The target is coatomer subunit zeta from Pentapetalae.

Target sequence: MLLAVLIANSEGNILVERFNGVPAEERLHWRSFLVKLVADNLKGVKNEELLVACHKSVYIMYTVFGDVSIFVVGKDEYNELALAEALFIITSALKDVCGKPPTERLFLDKYGKIC

Starting binder, a minibinder: GLAEEVMRFYEENKDSDDSEKVIKEGEKLLEKMRLEFRKKMKKKGKGVYRLEDVLGSSMYRAFRALFKLLRRLQ

Structure prediction before any mutation:
């Protein structure tokens, strides 16, 4: 089971977050970490390139796709390489709905259809 | 190496309809790849890395092929 899926804009603002079994205090720590991660690592990231980071012994996979960044986090037993596959599935679905890697505006306009 | 083993497994099974046996063996190979990923990440330490740089190009292609096969069978 995925622990979290988060989508942020280029400024690090969270547009979508879904946590599974995460207490409110931990959600705040995750949000703060991911905001900092985006801010510190905007330079040189190629579109759809898969990136990996480790936070508190948990691996986070993320990618930049259009003007948004997509993060997936797995529970302890979840295979980290499956996180990367989840990102491919998510970006493929976004391409199908949007016709292209989305701007933040296009993502927000289409989000109701995705959900 | 592991990357070559996984690619042979993919090529041998990409058109197979015997999903239960192939899934079980594929999942064993995936666990081996996960362990290798974790070993390499320990060596890299803190930071953000490109997944392909962590795994190497051969292992990266192999993991993509393996997931493609497993997704088709499930």
């Amino acid at each position: 089971m995925l622990l979290a899926v988060l989508i942020a804009n280029s400024e690090g603002n969270i547009l979508v977050e879904r946590f599974n079994g995460v207490p409110a205090e931990e959600r705040l720590h995750w949000r703060s970490f991911l905001v900092k991660l985006v801010a510190d690592n905007l330079k040189g990231v190629k579109n759809e390139e898969l990136l990996v980071a480790c936070h508190k012994s948990v691996y986070i996979m993320y990618t930049v796709f259009g003007d948004v960044s997509i993060f997936v986090v797995g529970k302890d037993e979840y295979n980290e390489l499956a996180l990367a596959e989840a990102l491919f599935i998510i970006t493929s679905a976004l391409k199908d709905v949007c016709g292209k890697p989305p701007t933040e505006r296009l993502f927000l306009d289409k989000y109701g259809k995705i959900c | 190496g592991l990357a070559e083993e996984v690619m042979r497994f993919y090529e041998e099974n990409k058109d197979s309809d015997d999903s239960e046996k192939v899934i079980k063996e594929g999942e064993k190979l995936l666990e081996k790849m996960r362990l290798e990923f974790r070993k390499k990440m320990k060596k890299k330490g803190k930071g953000v890395y490109r997944l392909e740089d962590v795994l190497g190009s051969s292992m990266y292609r192999a993991f993509r092929a393996l997931f493609k096969l497993l997704r088709r069978l499930q």

Nothing here was measured in a lab: every structure and every effect on binding is a model's prediction.

## Mutant 1: Tyr60 to Trp

The model's output for Tyr60 to Trp was impaired binding. On the binder's fourth helix, tyrosine had only grazed the target's Leu50 and Phe88, and tryptophan packed against both. However, binder Phe37 lost target Val52 and Tyr59, so the larger ring may have unsettled the fit elsewhere.

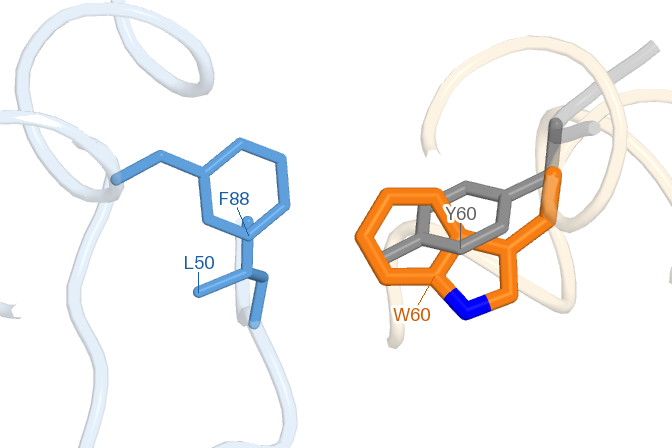
Tyr60 to Trp beside target Leu50 and Phe88, with the old side chain gray, the new one orange and target residues blue. In every panel, a dashed line is a polar contact in that particular model; a bond that most other predictions lack is treated as absent in the text.

## Mutant 2: Val48 to Phe

With Val48 to Phe, predicted affinity fell below the incumbent's. On the binder's strand, valine had touched target Leu37, Asn41, Leu51 and Tyr62. Phenylalanine kept Leu37 and Asn41 but traded the others for Ala53. Binder Phe37 and Met41 also lost some packing, suggesting that the ring was too bulky here.

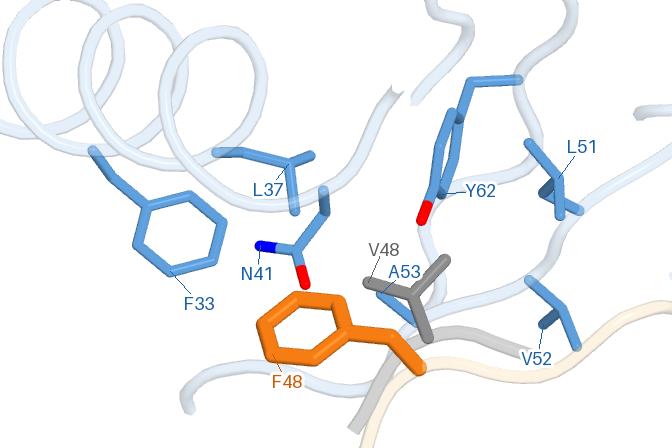
Val48 to Phe among target Leu37, Asn41, Leu51, Ala53 and Tyr62.

## Mutant 3: Gly47 to Tyr, Tyr49 to Leu

I'd call Gly47 to Tyr with Tyr49 to Leu a loser for predicted binding. The new loop tyrosine reached target Phe33 and Leu37, while binder Val48 lost Leu37. On the strand, Leu49 preserved the backbone hydrogen bond to target Val52. Glycine's flexibility may have mattered, but neither change was tested alone.

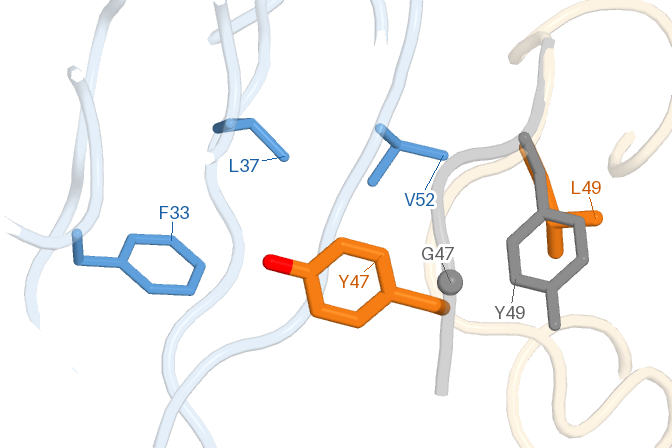
Gly47 to Tyr and Tyr49 to Leu near target Phe33, Leu37 and Val52.

## Mutant 4: Arg50 to Gln, Phe67 to Glu

Arg50 to Gln with Phe67 to Glu seemed to diminish predicted affinity sharply. The model could not place this mutant reliably, so its contacts are unknown. The strand's Arg50 had formed a salt bridge with target Glu49 and a hydrogen bond to the Gly44 backbone. On the fourth helix, Phe67 had rested on target Leu81, Ala82 and Glu85. Losing the positive charge or putting an acid near Glu85 could each have been costly.

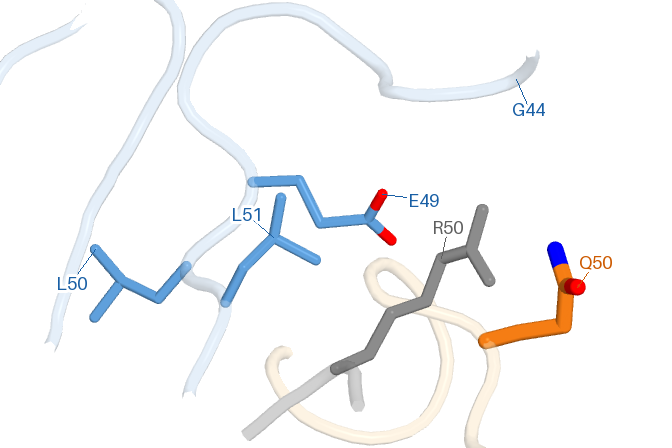
Arg50 to Gln, laid onto the earlier design's pose, with target Gly44, Glu49 and Leu51.

## Mutant 5: Glu31 to Gly, Tyr49 to Asp

In the model, Glu31 to Gly with Tyr49 to Asp left the binder about as sticky as before, and the incumbent stayed. Glu31, on the second helix, had only brushed target Asn79, and glycine made no lasting contact. Asp49 kept the bond to target Val52, which uses backbone atoms and so probably asks little of the side chain.

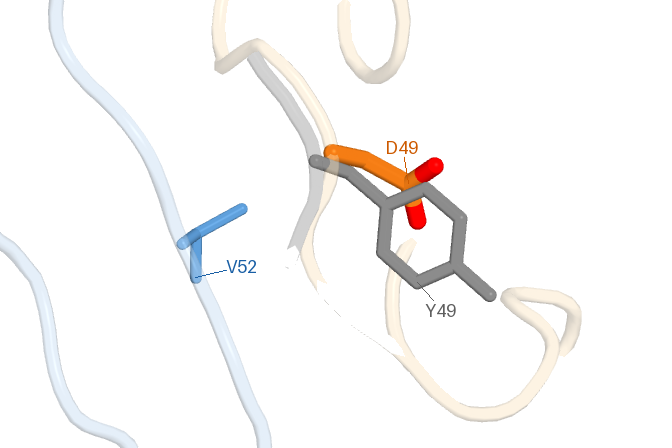
Tyr49 to Asp opposite target Val52.

## Mutant 6: Val54 to Tyr

For Val54 to Tyr, the model returned weaker binding. Valine, on the third helix, had skimmed target Val52, whereas tyrosine found no steady partner. Binder Arg34 swapped its salt bridge from target Glu80 to Glu85, and binder Phe37 lost Val52. Both shifts also occurred in the neutral fifth mutant, so they hardly explain the decline.

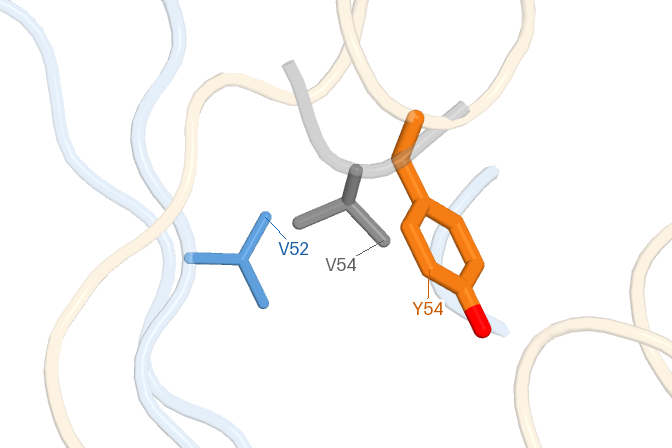
Val54 to Tyr near target Val52.

## Mutant 7: Arg34 to Lys, Leu55 to Tyr

Arg34 to Lys with Leu55 to Tyr put predicted affinity below the incumbent's. From the second helix, arginine had engaged the target's Asp76 backbone, Asn79 and Glu80. Lysine turned to Leu81 and Glu85 instead. Tyr55, on the third helix, packed on target Leu81, which leucine had scarcely reached. Meanwhile binder Phe37 lost target Tyr59 and Met61, possibly outweighing that gain.

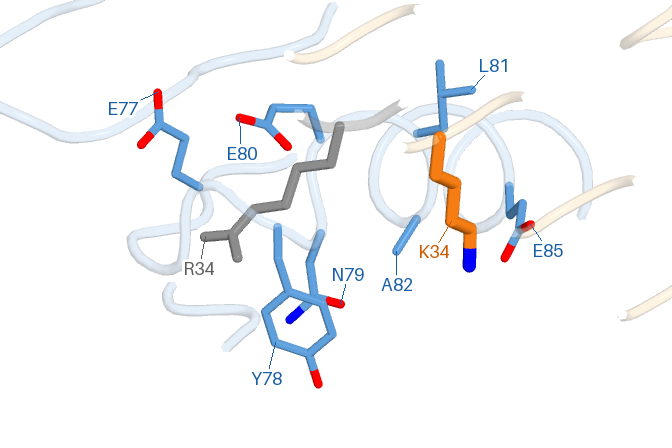
Arg34 to Lys with target Asn79, Glu80, Leu81 and Glu85.

## Mutant 8: Arg34 to Met, Arg64 to Lys

I'd count Arg34 to Met with Arg64 to Lys as a loss for modelled binding. Methionine still touched target Asn79 but could form neither the Glu80 salt bridge nor the Asp76 hydrogen bond. Lys64, on the fourth helix, lay against target Phe88 as arginine had. The missing charge at position 34 is the likelier cause, though it was not isolated.

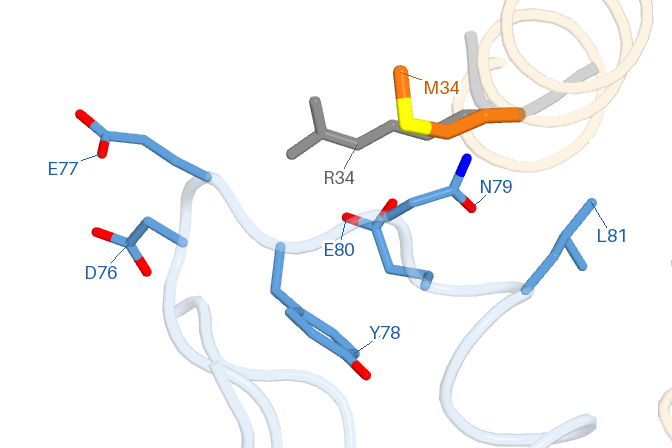
Arg34 to Met with target Asp76, Asn79 and Glu80.

## Mutant 9: Arg64 to Tyr, Arg71 to Phe

Arg64 to Tyr with Arg71 to Phe appeared to lower affinity in the model. Position 64 moved from target Phe88 to Leu50. Further along the fourth helix, position 71 exchanged a salt bridge with target Glu85 for packing on Ile89. Aromatic rings were perhaps poor substitutes for positive charges beside this acidic surface.

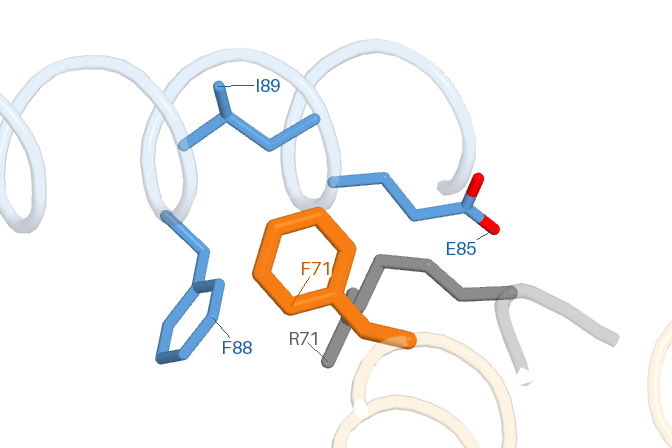
Arg71 to Phe with target Glu85, Phe88 and Ile89.

## Mutant 10: Phe63 to Leu

Phe63 to Leu made the binder stickier in the model, and this mutant became the incumbent. On the fourth helix, phenylalanine had touched target Leu81 and Ala84, and leucine kept only Leu81. Binder Arg34 also lost its hydrogen bond to target Asp76. The contacts don't explain the gain, although a smaller hydrophobic side chain may have fitted more comfortably.

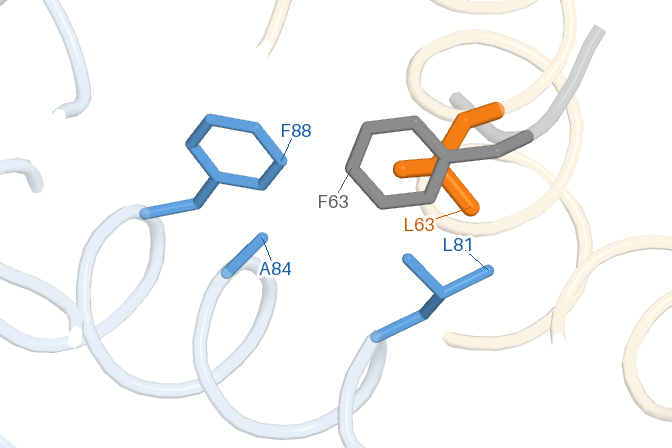
Phe63 to Leu with target Leu81, Ala84 and Phe88.

## Mutant 11: Phe37 to Tyr, Tyr49 to Pro

The prediction for Phe37 to Tyr with Tyr49 to Pro was poorer binding. From the second helix, Phe37 had spanned target Val52, Tyr59, Met61, Glu80 and Leu81. Tyrosine held only Glu80 and Leu81, perhaps because its hydroxyl was unwelcome in a largely greasy pocket. Pro49 retained the backbone bond to target Val52, but may also have strained the strand.

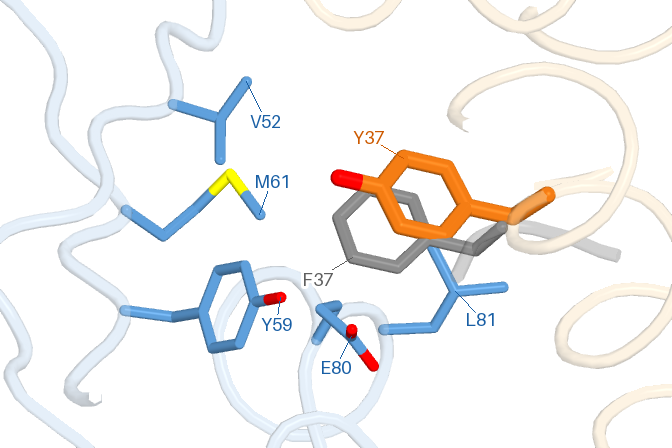
Phe37 to Tyr among target Val52, Tyr59, Met61, Glu80 and Leu81.

## Mutant 12: Arg71 to Asn

After Arg71 to Asn, computed affinity trailed the incumbent's. The salt bridge to target Glu85 became a hydrogen bond, and other contacts held. This lone change suggests that a long, positive side chain suited the site better than a short, neutral one.

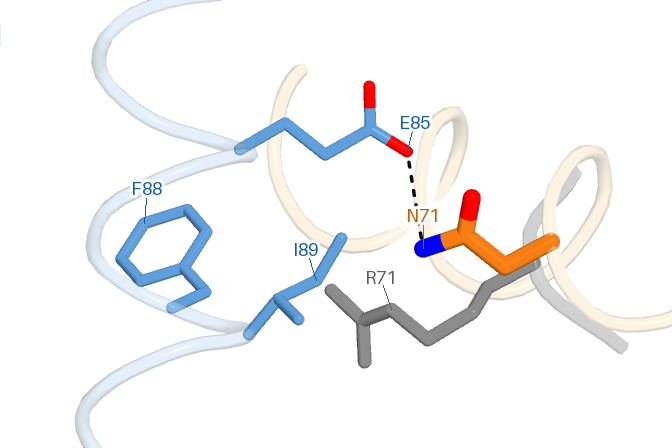
Arg71 to Asn near target Glu85.

## Mutant 13: Arg34 to His, Leu51 to Tyr

I'd call Arg34 to His with Leu51 to Tyr a setback for predicted binding. Histidine hydrogen-bonded to target Asn79 and Glu80 but gave up the salt bridge. Tyr51, on the third helix, kept leucine's contacts with target Leu50 and Met61 and added Val52, Glu80 and Ala84. Binder Phe37 lost target Met61 and Leu81, so the new ring may have competed for its pocket.

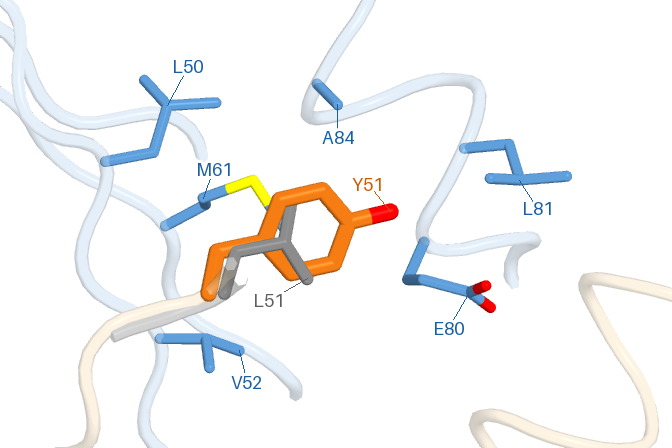
Leu51 to Tyr among target Leu50, Val52, Met61, Glu80 and Ala84.

## Mutant 14: Arg38 to Tyr, Arg71 to Lys

Arg38 to Tyr with Arg71 to Lys seemed to reduce modelled affinity. In the incumbent, the second helix's Arg38 had bonded to the target's Asp76 backbone and paired with Glu80. Tyrosine merely grazed Asn79. The binder shifted, and Lys71 met target Phe88, Ser92 and Asp96 rather than Glu85. Losing Arg38 plausibly loosened an anchor, but either change could have contributed.

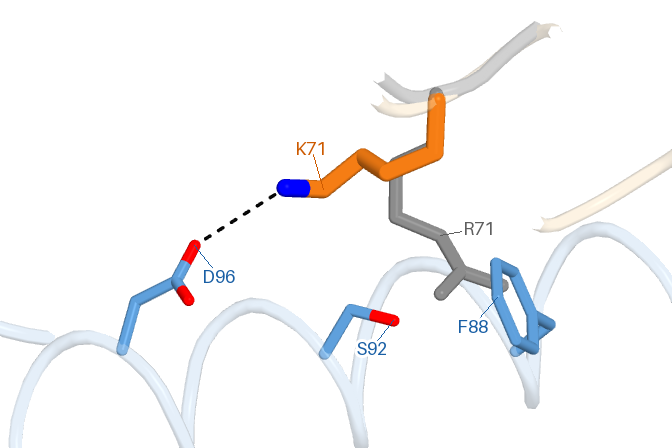
Arg71 to Lys with target Phe88, Ser92 and Asp96, the old binder laid onto the new pose.

## Mutant 15: Phe37 to Leu, Arg64 to Asp

In the model, Phe37 to Leu with Arg64 to Asp rendered the binder far less sticky. Leucine missed target Val52, Tyr59 and Met61, while aspartate lost Phe88 and found no replacement. Binder Arg71's salt bridge to target Glu85 also broke. An underfilled pocket and added negative charge may both have hurt.

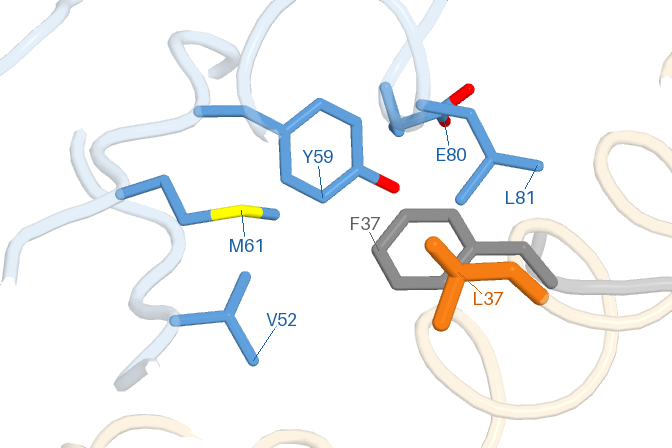
Phe37 to Leu among target Val52, Tyr59, Met61, Glu80 and Leu81.

## Mutant 16: Val48 to Asn, Leu70 to Lys

The model's output for Val48 to Asn with Leu70 to Lys was improved binding, and both were kept. Asn48 retained target Asn41 but let go of Leu51 and Tyr62. On the fourth helix, Leu70 had lacked a steady partner, whereas lysine formed a salt bridge with target Glu85. Binder Arg71 now paired with target Asp96, and binder Tyr60 bonded to the target's Leu50 backbone. The extra charge pairing is an appealing explanation, but the changes were never separated.

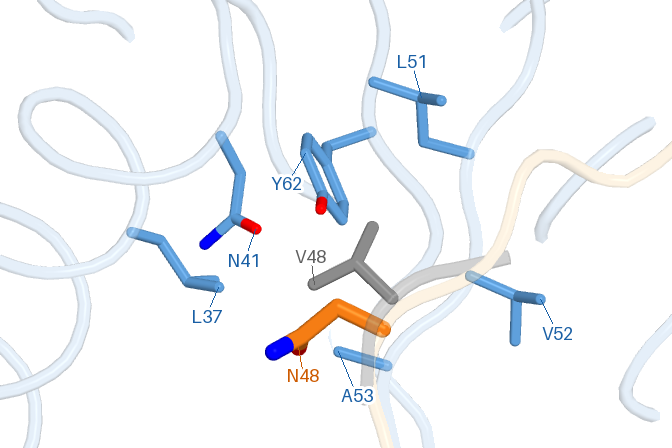
Val48 to Asn near target Asn41, Leu51 and Tyr62.

## What this target wants

The best design combined Phe63 to Leu, Val48 to Asn and Leu70 to Lys, and was predicted to bind far better than the start, with a confidently modelled interface.

Final sequence: GLAEEVMRFYEENKDSDDSEKVIKEGEKLLEKMRLEFRKKMKKKGKGNYRLEDVLGSSMYRALRALFKLKRRLQ

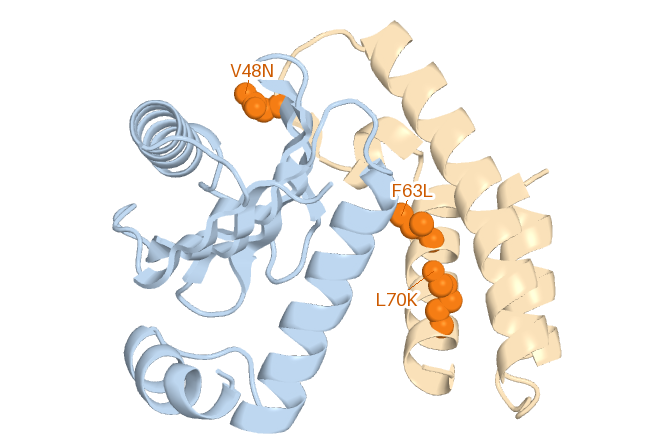
The final complex, with the target pale blue, the binder pale orange and the side chains that differ from the start as orange spheres.

The predictions favor a hydrophobic center with positive charges around it. Binder Phe37 filled the pocket around target Val52, Tyr59, Met61 and Leu81, and leucine beat phenylalanine at position 63. Binder Phe67 lay on target Ala84, Glu85 and Phe88. The backbones of binder residues 49 and 51 bonded to target Val52 and Leu50, with position 49 appearing tolerant of other side chains.

They also favor long, basic side chains facing the target's acids: binder Arg34 and Arg38 at Glu80, Arg50 at Glu49, Lys70 at Glu85 and Arg71 at Asp96. They argue against removing those charges, placing acids at binder positions 64 or 67, or adding larger rings at 47, 48, 51, 54, 55 or 60, even when the rings gain contacts. Much of this evidence came from paired changes, so the overall pattern is firmer than the verdict on most individual residues.